# Exploring a minibinder for a HEPN domain-containing protein

The target is a HEPN domain-containing protein from Cytophagales.

Target sequence: MYDQKVNTTFDQADELFRIAQEELCKPEEDVVPYMVCRNAFKSVNKYLTAFLLKHGMDIHASMSLEVLLDACRQIDPAFNELNLNLLYSTGEKEDVWMDMGTVNEYIALAKQTRQMVGQEE

Starting minibinder: NPEVEELKALIAAAKAEIEERTRRGLPGVRVYRRLLAFLEGELAEAEEEAAEERERELRRNGLIN

Here is the predicted structure of the unmutated complex.
């Protein structure tokens, strides 16, 4: 059942990414930046999780995004090109309000992550 | 659980902002209501995760099976 769990996890990441993109497509005055960034963050987490599950790794709820990415890099060095440092940071703008430049970077990182994980099919 | 407490604080702040903007007739109430609904969903998820972690801890400490 690893294939079903991998596919389900990837589909969950895609839904989160779609929700984030849909929010970002609203008129700027109607966009809630926190929703975009949080859903994009969750999608990246799920994409990396799906990749690791596909390769037989045990995934624990306590694993940080940084730990997940490091594990991905040990399996496929292509992930060295993925820089998720923006997503590791904490701060006021990540919690509620962020400038749209930062919001667009979250979306770009989620798109890059999806592309890398999806190419392993 | 720090994430749960942080979310509760954000929810309280969003509720306060909604009330203030409604009272003063300021724009943006709709956006803050959407933020509030989203934060409430996030809190529910965080509380479920915290409950699962608490159950795992009790099991590790031999307080439940």

All structures and binding outcomes here are computed predictions, not assay measurements.

## F38M

What happens when Phe38, in the binder's second helix, becomes methionine?

Prediction: Affinity is expected to fall sharply. Phe38 rests against the target's Tyr34, Met35, Arg38 and Asn39, whereas the mutant cannot be placed reliably. A flexible chain may be a poor substitute for the flat ring.

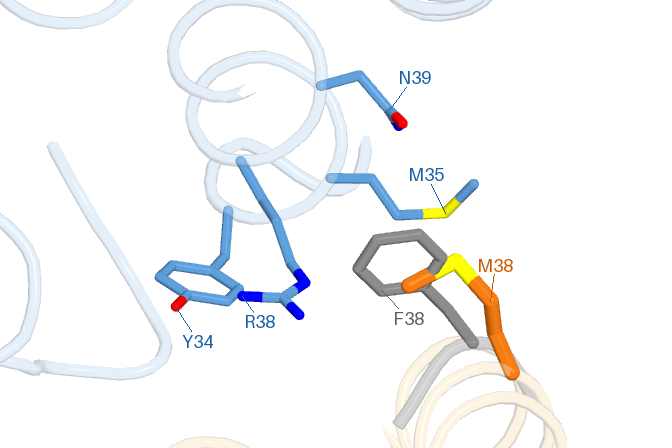
F38M is shown with target Tyr34, Met35, Arg38 and Asn39, with the old side chain gray, the new one orange and target residues blue. In every panel, a dashed line is a polar contact in that particular model; the text counts only contacts that most of the models share.

## E45W

How does tryptophan fare in place of Glu45, further along that helix?

Prediction: It is expected to reduce affinity. The salt bridge to target Lys42 disappears, and tryptophan finds no lasting partner. Binder Val31 gains contact with target Trp97, apparently too little to compensate.

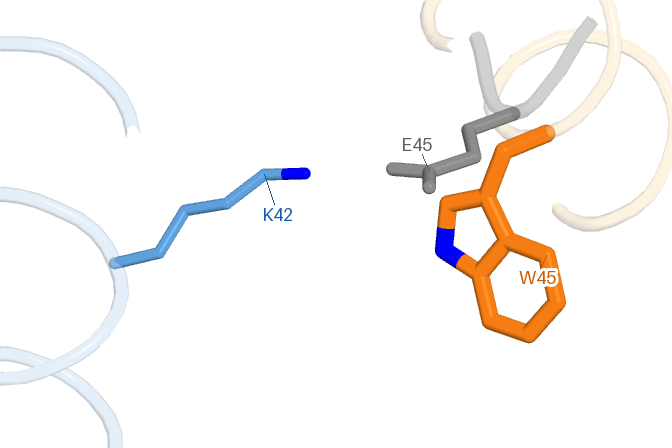
E45W is shown with target Lys42.

## F38W/L39I

What follows from changing second-helix neighbors Phe38 and Leu39 to tryptophan and isoleucine?

Prediction: A large loss of affinity is expected. Both original residues touch target Tyr34, but the mutant has no dependable binding position. Tryptophan may be too bulky, although isoleucine could also contribute.

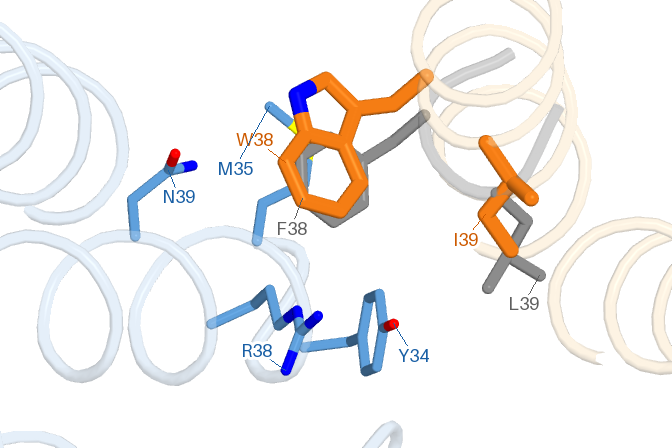
F38W/L39I is shown with target Tyr34, Met35, Arg38 and Asn39.

## R30Y/V31M

What if Arg30 and Val31, early in the binder's second helix, become tyrosine and methionine?

Prediction: This pair is expected to reduce affinity. Tyrosine gives up arginine's salt bridge to target Asp30 and holds no other contact. At binder position 31, contact shifts from target Asp30 to the target's loop residues Val31 and Val32. The lost charge pair is a plausible cause, though it is not isolated.

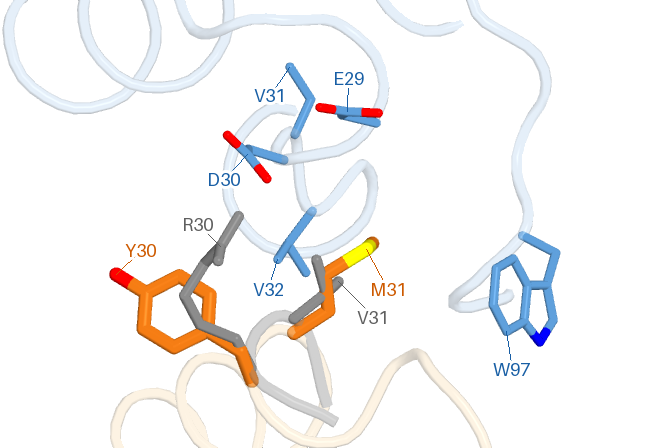
R30Y/V31M is shown with target Glu29, Asp30, Val31, Val32 and Trp97.

## R34Y/F38I

How does the binder respond to tyrosine for Arg34 and isoleucine for Phe38, one helical turn apart?

Prediction: Affinity is expected to drop steeply. Binder Arg34, though near the target's positive Lys26, forms a salt bridge with target Glu23 and a hydrogen bond to the backbone of target Asp30. With both this arginine and the Phe38 ring gone, no trustworthy complex emerges. Either loss could be responsible.

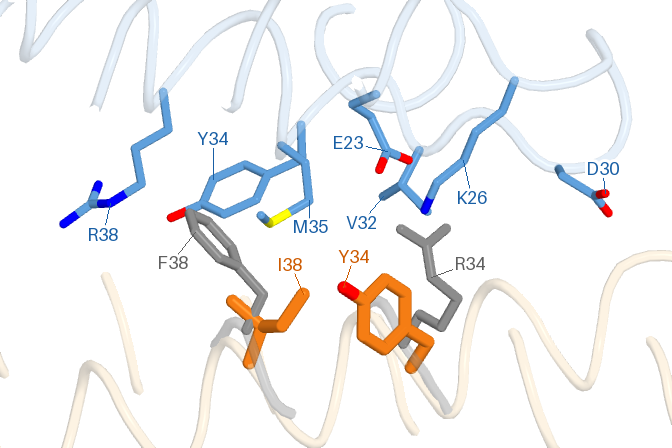
R34Y/F38I is shown with target Glu23, Lys26, Asp30, Tyr34, Met35 and Arg38.

## E49I

What does isoleucine do in place of Glu49, later in the binder's second helix?

Prediction: It is expected to enhance affinity. Glutamate only grazes Ala61 in a target loop, while isoleucine settles against it, and binder Arg56 gains contact with target His60. A nonpolar side chain probably suits alanine's methyl group better. This mutant becomes the best design so far, and E49I is carried forward.

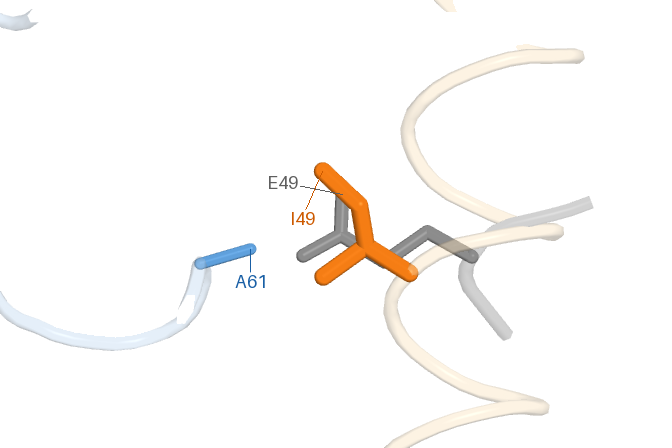
E49I is shown with target Ala61.

## L35Y/F38S

What results when the second helix's Leu35 becomes tyrosine and Phe38 becomes serine?

Prediction: Much lower affinity is expected. Tyrosine keeps leucine's contacts with target Val32 and Tyr34 but loses Val96 and Trp97. Serine still touches target Tyr34 and Met35 but no longer reaches Arg38 or Asn39. The thinner packing at both positions likely explains the decline.

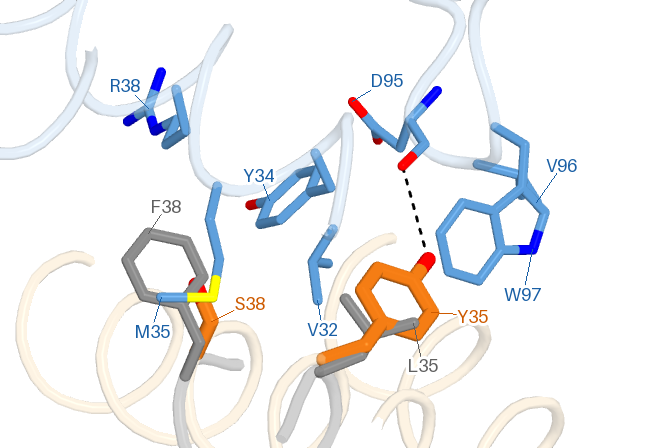
L35Y/F38S is shown with target Val32, Tyr34, Met35, Arg38, Val96 and Trp97.

## L7F/N61R

What about phenylalanine for Leu7 in the first helix, together with arginine for Asn61 near the binder's C-terminus?

Prediction: Together they are expected to enhance affinity. Leucine brushes target Tyr34, and phenylalanine lightly touches target Arg38 as well. Neither residue at binder position 61 holds a contact, while binder Glu42 gains packing against target Lys42. These small shifts do not clearly explain the gain. Both mutations join E49I in the best design so far.

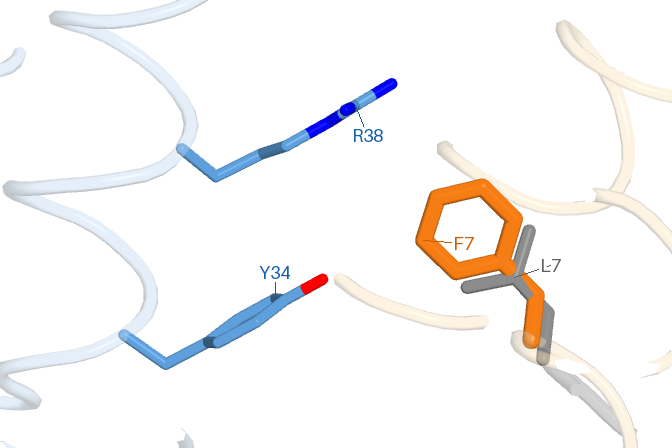
L7F is shown with target Tyr34 and Arg38.

## V31P

How does proline fare in place of Val31, near the start of the binder's second helix?

Prediction: Affinity is expected to stay about the same. Valine leans on target Trp97, whereas proline only skims Glu29, Val32 and Trp97 of the target. Helices often tolerate proline near their start, which may apply here. The mutation is not kept.

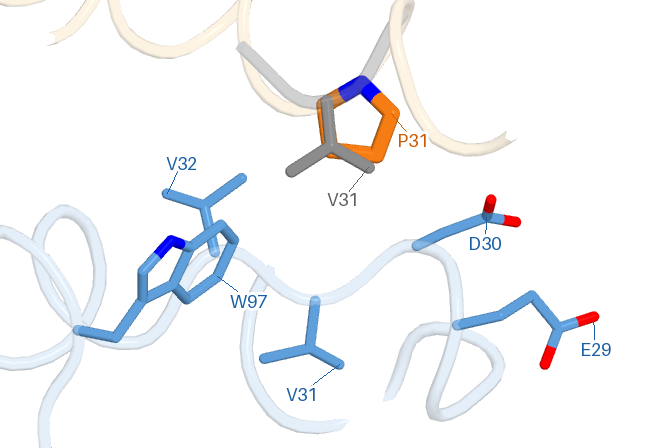
V31P is shown with target Glu29, Asp30, Val31, Val32 and Trp97.

## F38M

What does methionine at position 38 do in the binder that now carries E49I/L7F/N61R?

Prediction: It is again expected to reduce affinity greatly. Methionine retains target Met35 and Arg38 but loses Tyr34 and Asn39, and binder Tyr32 loses its hydrogen bond to target Trp97. New contacts, from binder Leu10 and Arg56 to target Val96 and Ser62 respectively, seem unable to replace the ring's broad coverage.

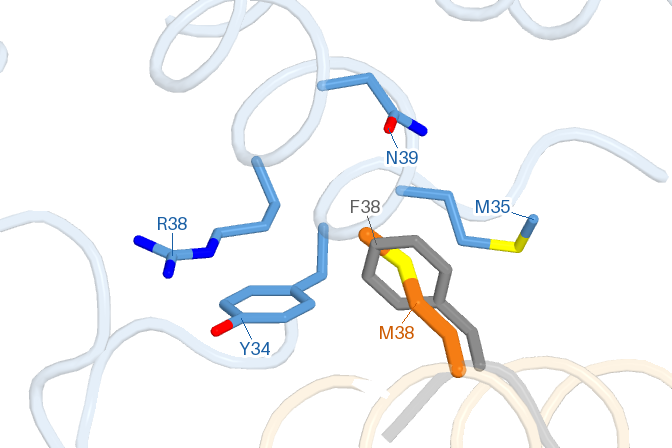
F38M is shown with target Tyr34, Met35, Arg38 and Asn39.

## R30K/L35M

What happens when Arg30 becomes lysine and Leu35 becomes methionine in the second helix?

Prediction: Reduced affinity is expected. Methionine preserves leucine's contacts with target Val32, Tyr34 and Val96, but lysine does not sustain the salt bridge to target Asp30. Arginine's reach and shape may matter beyond its charge, though a cost from methionine cannot be excluded.

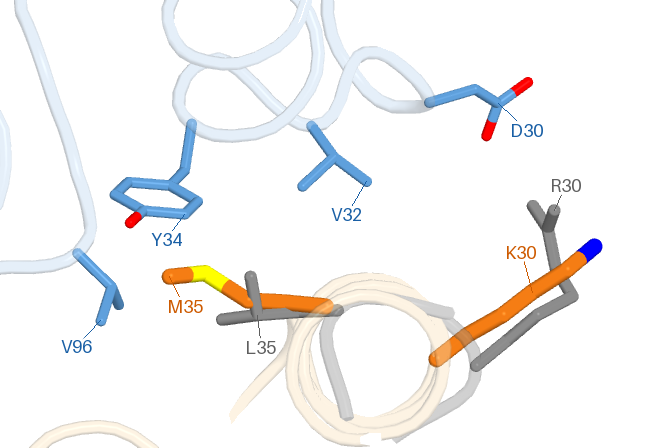
R30K/L35M is shown with target Asp30, Val32, Tyr34 and Val96.

## L10F

What is the effect of phenylalanine in place of Leu10 in the binder's first helix?

Prediction: Little change in affinity is expected. The ring keeps leucine's contact with target Tyr34 and adds target Lys93, while binder Glu6 loses touch with target Gly91. Gain and loss may cancel, and Leu10 stays.

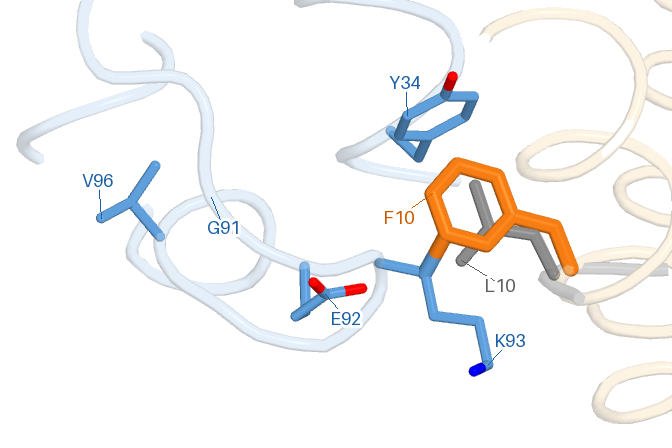
L10F is shown with target Tyr34, Gly91, Glu92, Lys93 and Val96.

## L39F/E53D

How does the second helix fare with phenylalanine for Leu39 and aspartate for Glu53?

Prediction: The combination is expected to enhance affinity. Phenylalanine keeps target Tyr34 and also reaches Trp97, while aspartate preserves the hydrogen bond to target Ser62. Binder Leu10 and Ala13 now meet target Trp97, and binder Phe7 lies against target Arg38. Some contacts vanish, including binder Tyr32's hydrogen bond to target Trp97.

Fuller packing around that tryptophan may explain the gain, but neither mutation is tested alone. Both enter the best design so far.

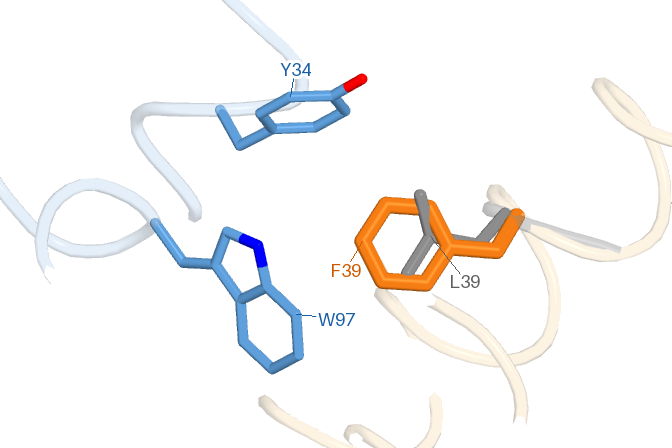
L39F is shown with target Tyr34 and Trp97.

## L10F

With L39F/E53D in place, what does phenylalanine do at first-helix position 10?

Prediction: Once more, affinity is expected to be essentially unchanged. Leucine and phenylalanine both contact target Trp97. Binder Ala13 loses that partner, while binder Arg34 gains target Val32. Either hydrophobic side chain appears adequate, and leucine remains.

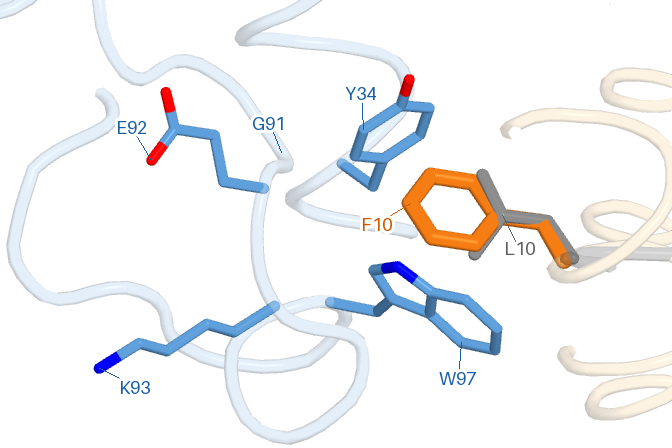
L10F is shown with target Tyr34, Gly91, Glu92, Lys93 and Trp97.

## A13N

What follows when Ala13, in the binder's first helix, becomes asparagine?

Prediction: Affinity is expected to decrease. Alanine nestles against target Glu94 and Trp97, but asparagine holds neither. Binder Leu10 and Ala14 also lose target Trp97, although binder Val31 and Tyr32 gain interactions with it. A small, nonpolar, helix-favoring residue probably fits this spot best.

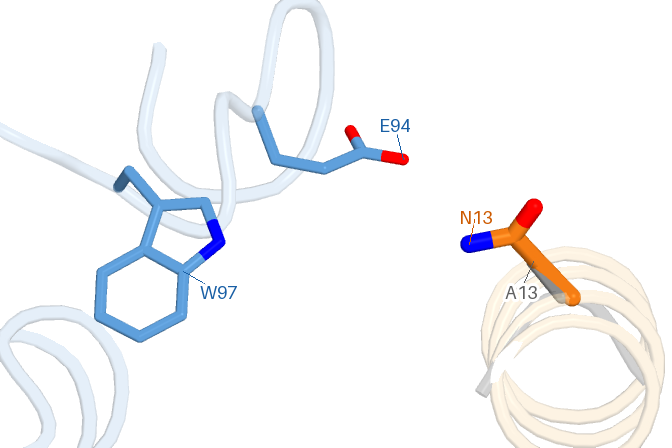
A13N is shown with target Glu94 and Trp97.

## F38Q

How does glutamine fare in place of Phe38 in the second helix?

Prediction: It is expected to reduce affinity severely. Glutamine touches target Tyr34 and Met35 and forms a hydrogen bond to target Asn39, but loses target Arg38. Binder Glu42 shifts toward target Tyr34 and Arg38, giving up its salt bridge to target Lys42. The new polar contacts apparently cannot substitute for phenylalanine's fit.

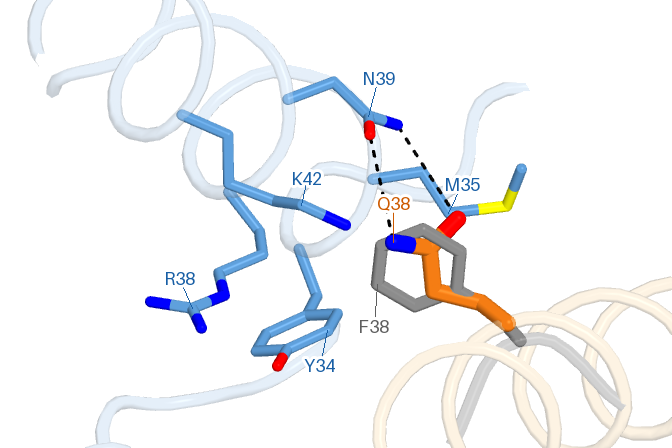
F38Q is shown with target Tyr34, Met35, Arg38, Asn39 and Lys42.

## E42A/E52Q

What if the second helix's Glu42 and Glu52 become alanine and glutamine?

Prediction: A major reduction in affinity is expected. Binder Glu42 forms salt bridges with target Arg38 and Lys42, whereas binder Glu52 only brushes target Ala61. The mutant's placement is too uncertain to assign contacts. Losing the bridges is the likelier cause, though the mutations are not separated.

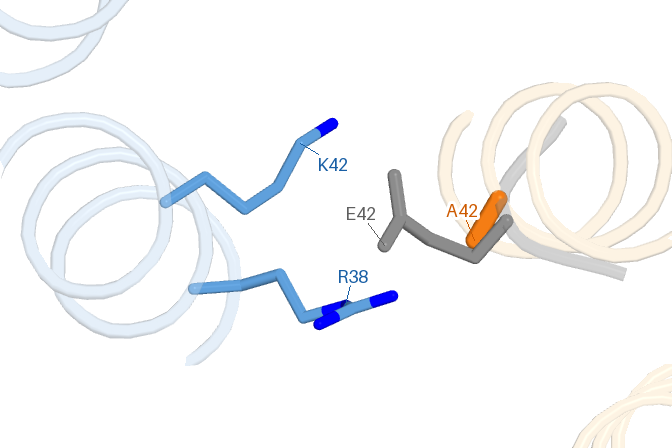
E42A is shown with target Arg38 and Lys42.

## A13G/R30Q

What results from glycine for Ala13 in the first helix and glutamine for Arg30 in the second?

Prediction: Affinity is expected to decline greatly. Glycine loses alanine's contacts with target Glu94 and Trp97, and glutamine loses the salt bridge to target Asp30. As with A13N, binder Leu10 and Ala14 let go of target Trp97. Both mutations may contribute, and glycine could also loosen the helix.

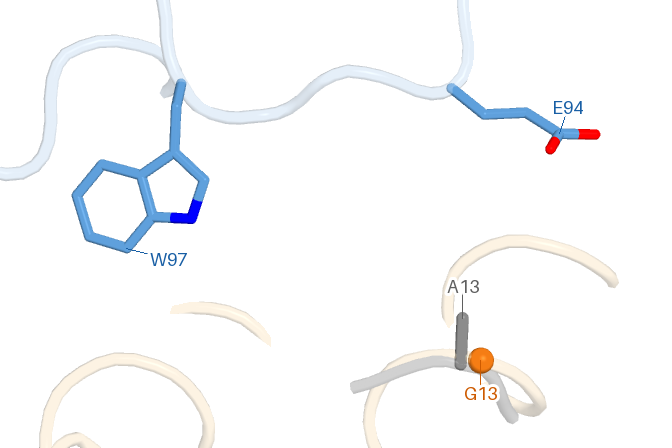
A13G is shown with target Glu94 and Trp97.

## E3R

What does arginine do in place of Glu3, near the binder's N-terminus?

Prediction: This mutation is expected to reduce affinity sharply. A salt bridge with target Arg38 gives way to neighboring positive charges. Binder Phe7 also loses target Arg38, and binder Leu10 and Ala13 lose target Trp97, suggesting that repulsion displaces the first helix.

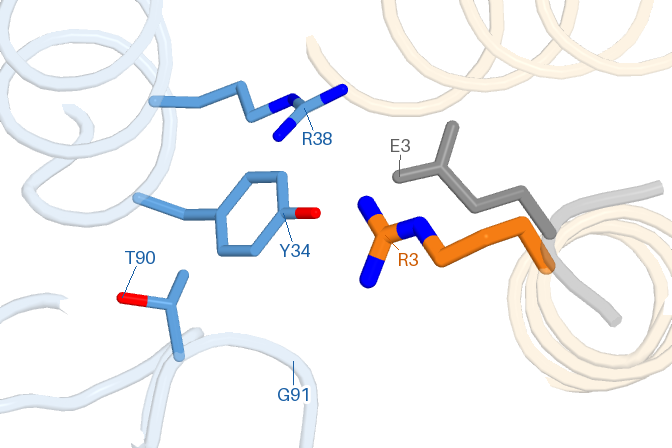
E3R is shown with target Tyr34, Arg38, Thr90 and Gly91.

## What this target wants from a binder

The best design overall carries L7F/L39F/E49I/E53D/N61R. It is expected to have much higher affinity than the starting binder, and its interface is modelled with confidence.

Final sequence: NPEVEEFKALIAAAKAEIEERTRRGLPGVRVYRRLLAFFEGELAEAEEIAAEDRERELRRRGLIN

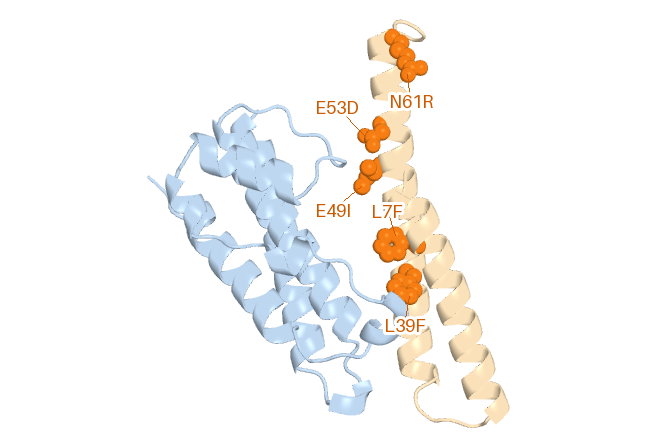
The final complex is shown with the target pale blue, the binder pale orange and side chains that differ from the start as orange spheres.

The predictions favor a hydrophobic core built on binder Phe38, which covers target Tyr34, Met35, Arg38 and Asn39. Every mutant replacing it fares far worse, including the single changes to methionine and glutamine. Beside it, binder Leu35 and Phe39 span target Tyr34 and Trp97. That tryptophan also meets binder Tyr32, Ala14, position 10, where leucine or phenylalanine serves, and position 13, where alanine is favored.

Around this core, the predictions favor complementary charges: binder Glu3, Glu42 and Glu45 facing target Arg38 and Lys42, and binder Arg30 and Arg34 facing target Asp30 and Glu23. Only Glu3 and Glu45 are tested singly. At the target's His60–Ser62 loop, nonpolar Ile49 is favored on the binder, with its Asp53 and Arg56 supplying hydrogen bonds to Ser62.

The predictions argue against replacing binder Phe38, swapping its Ala13 for a polar residue, giving up salt bridges, or placing a positive charge beside target Arg38.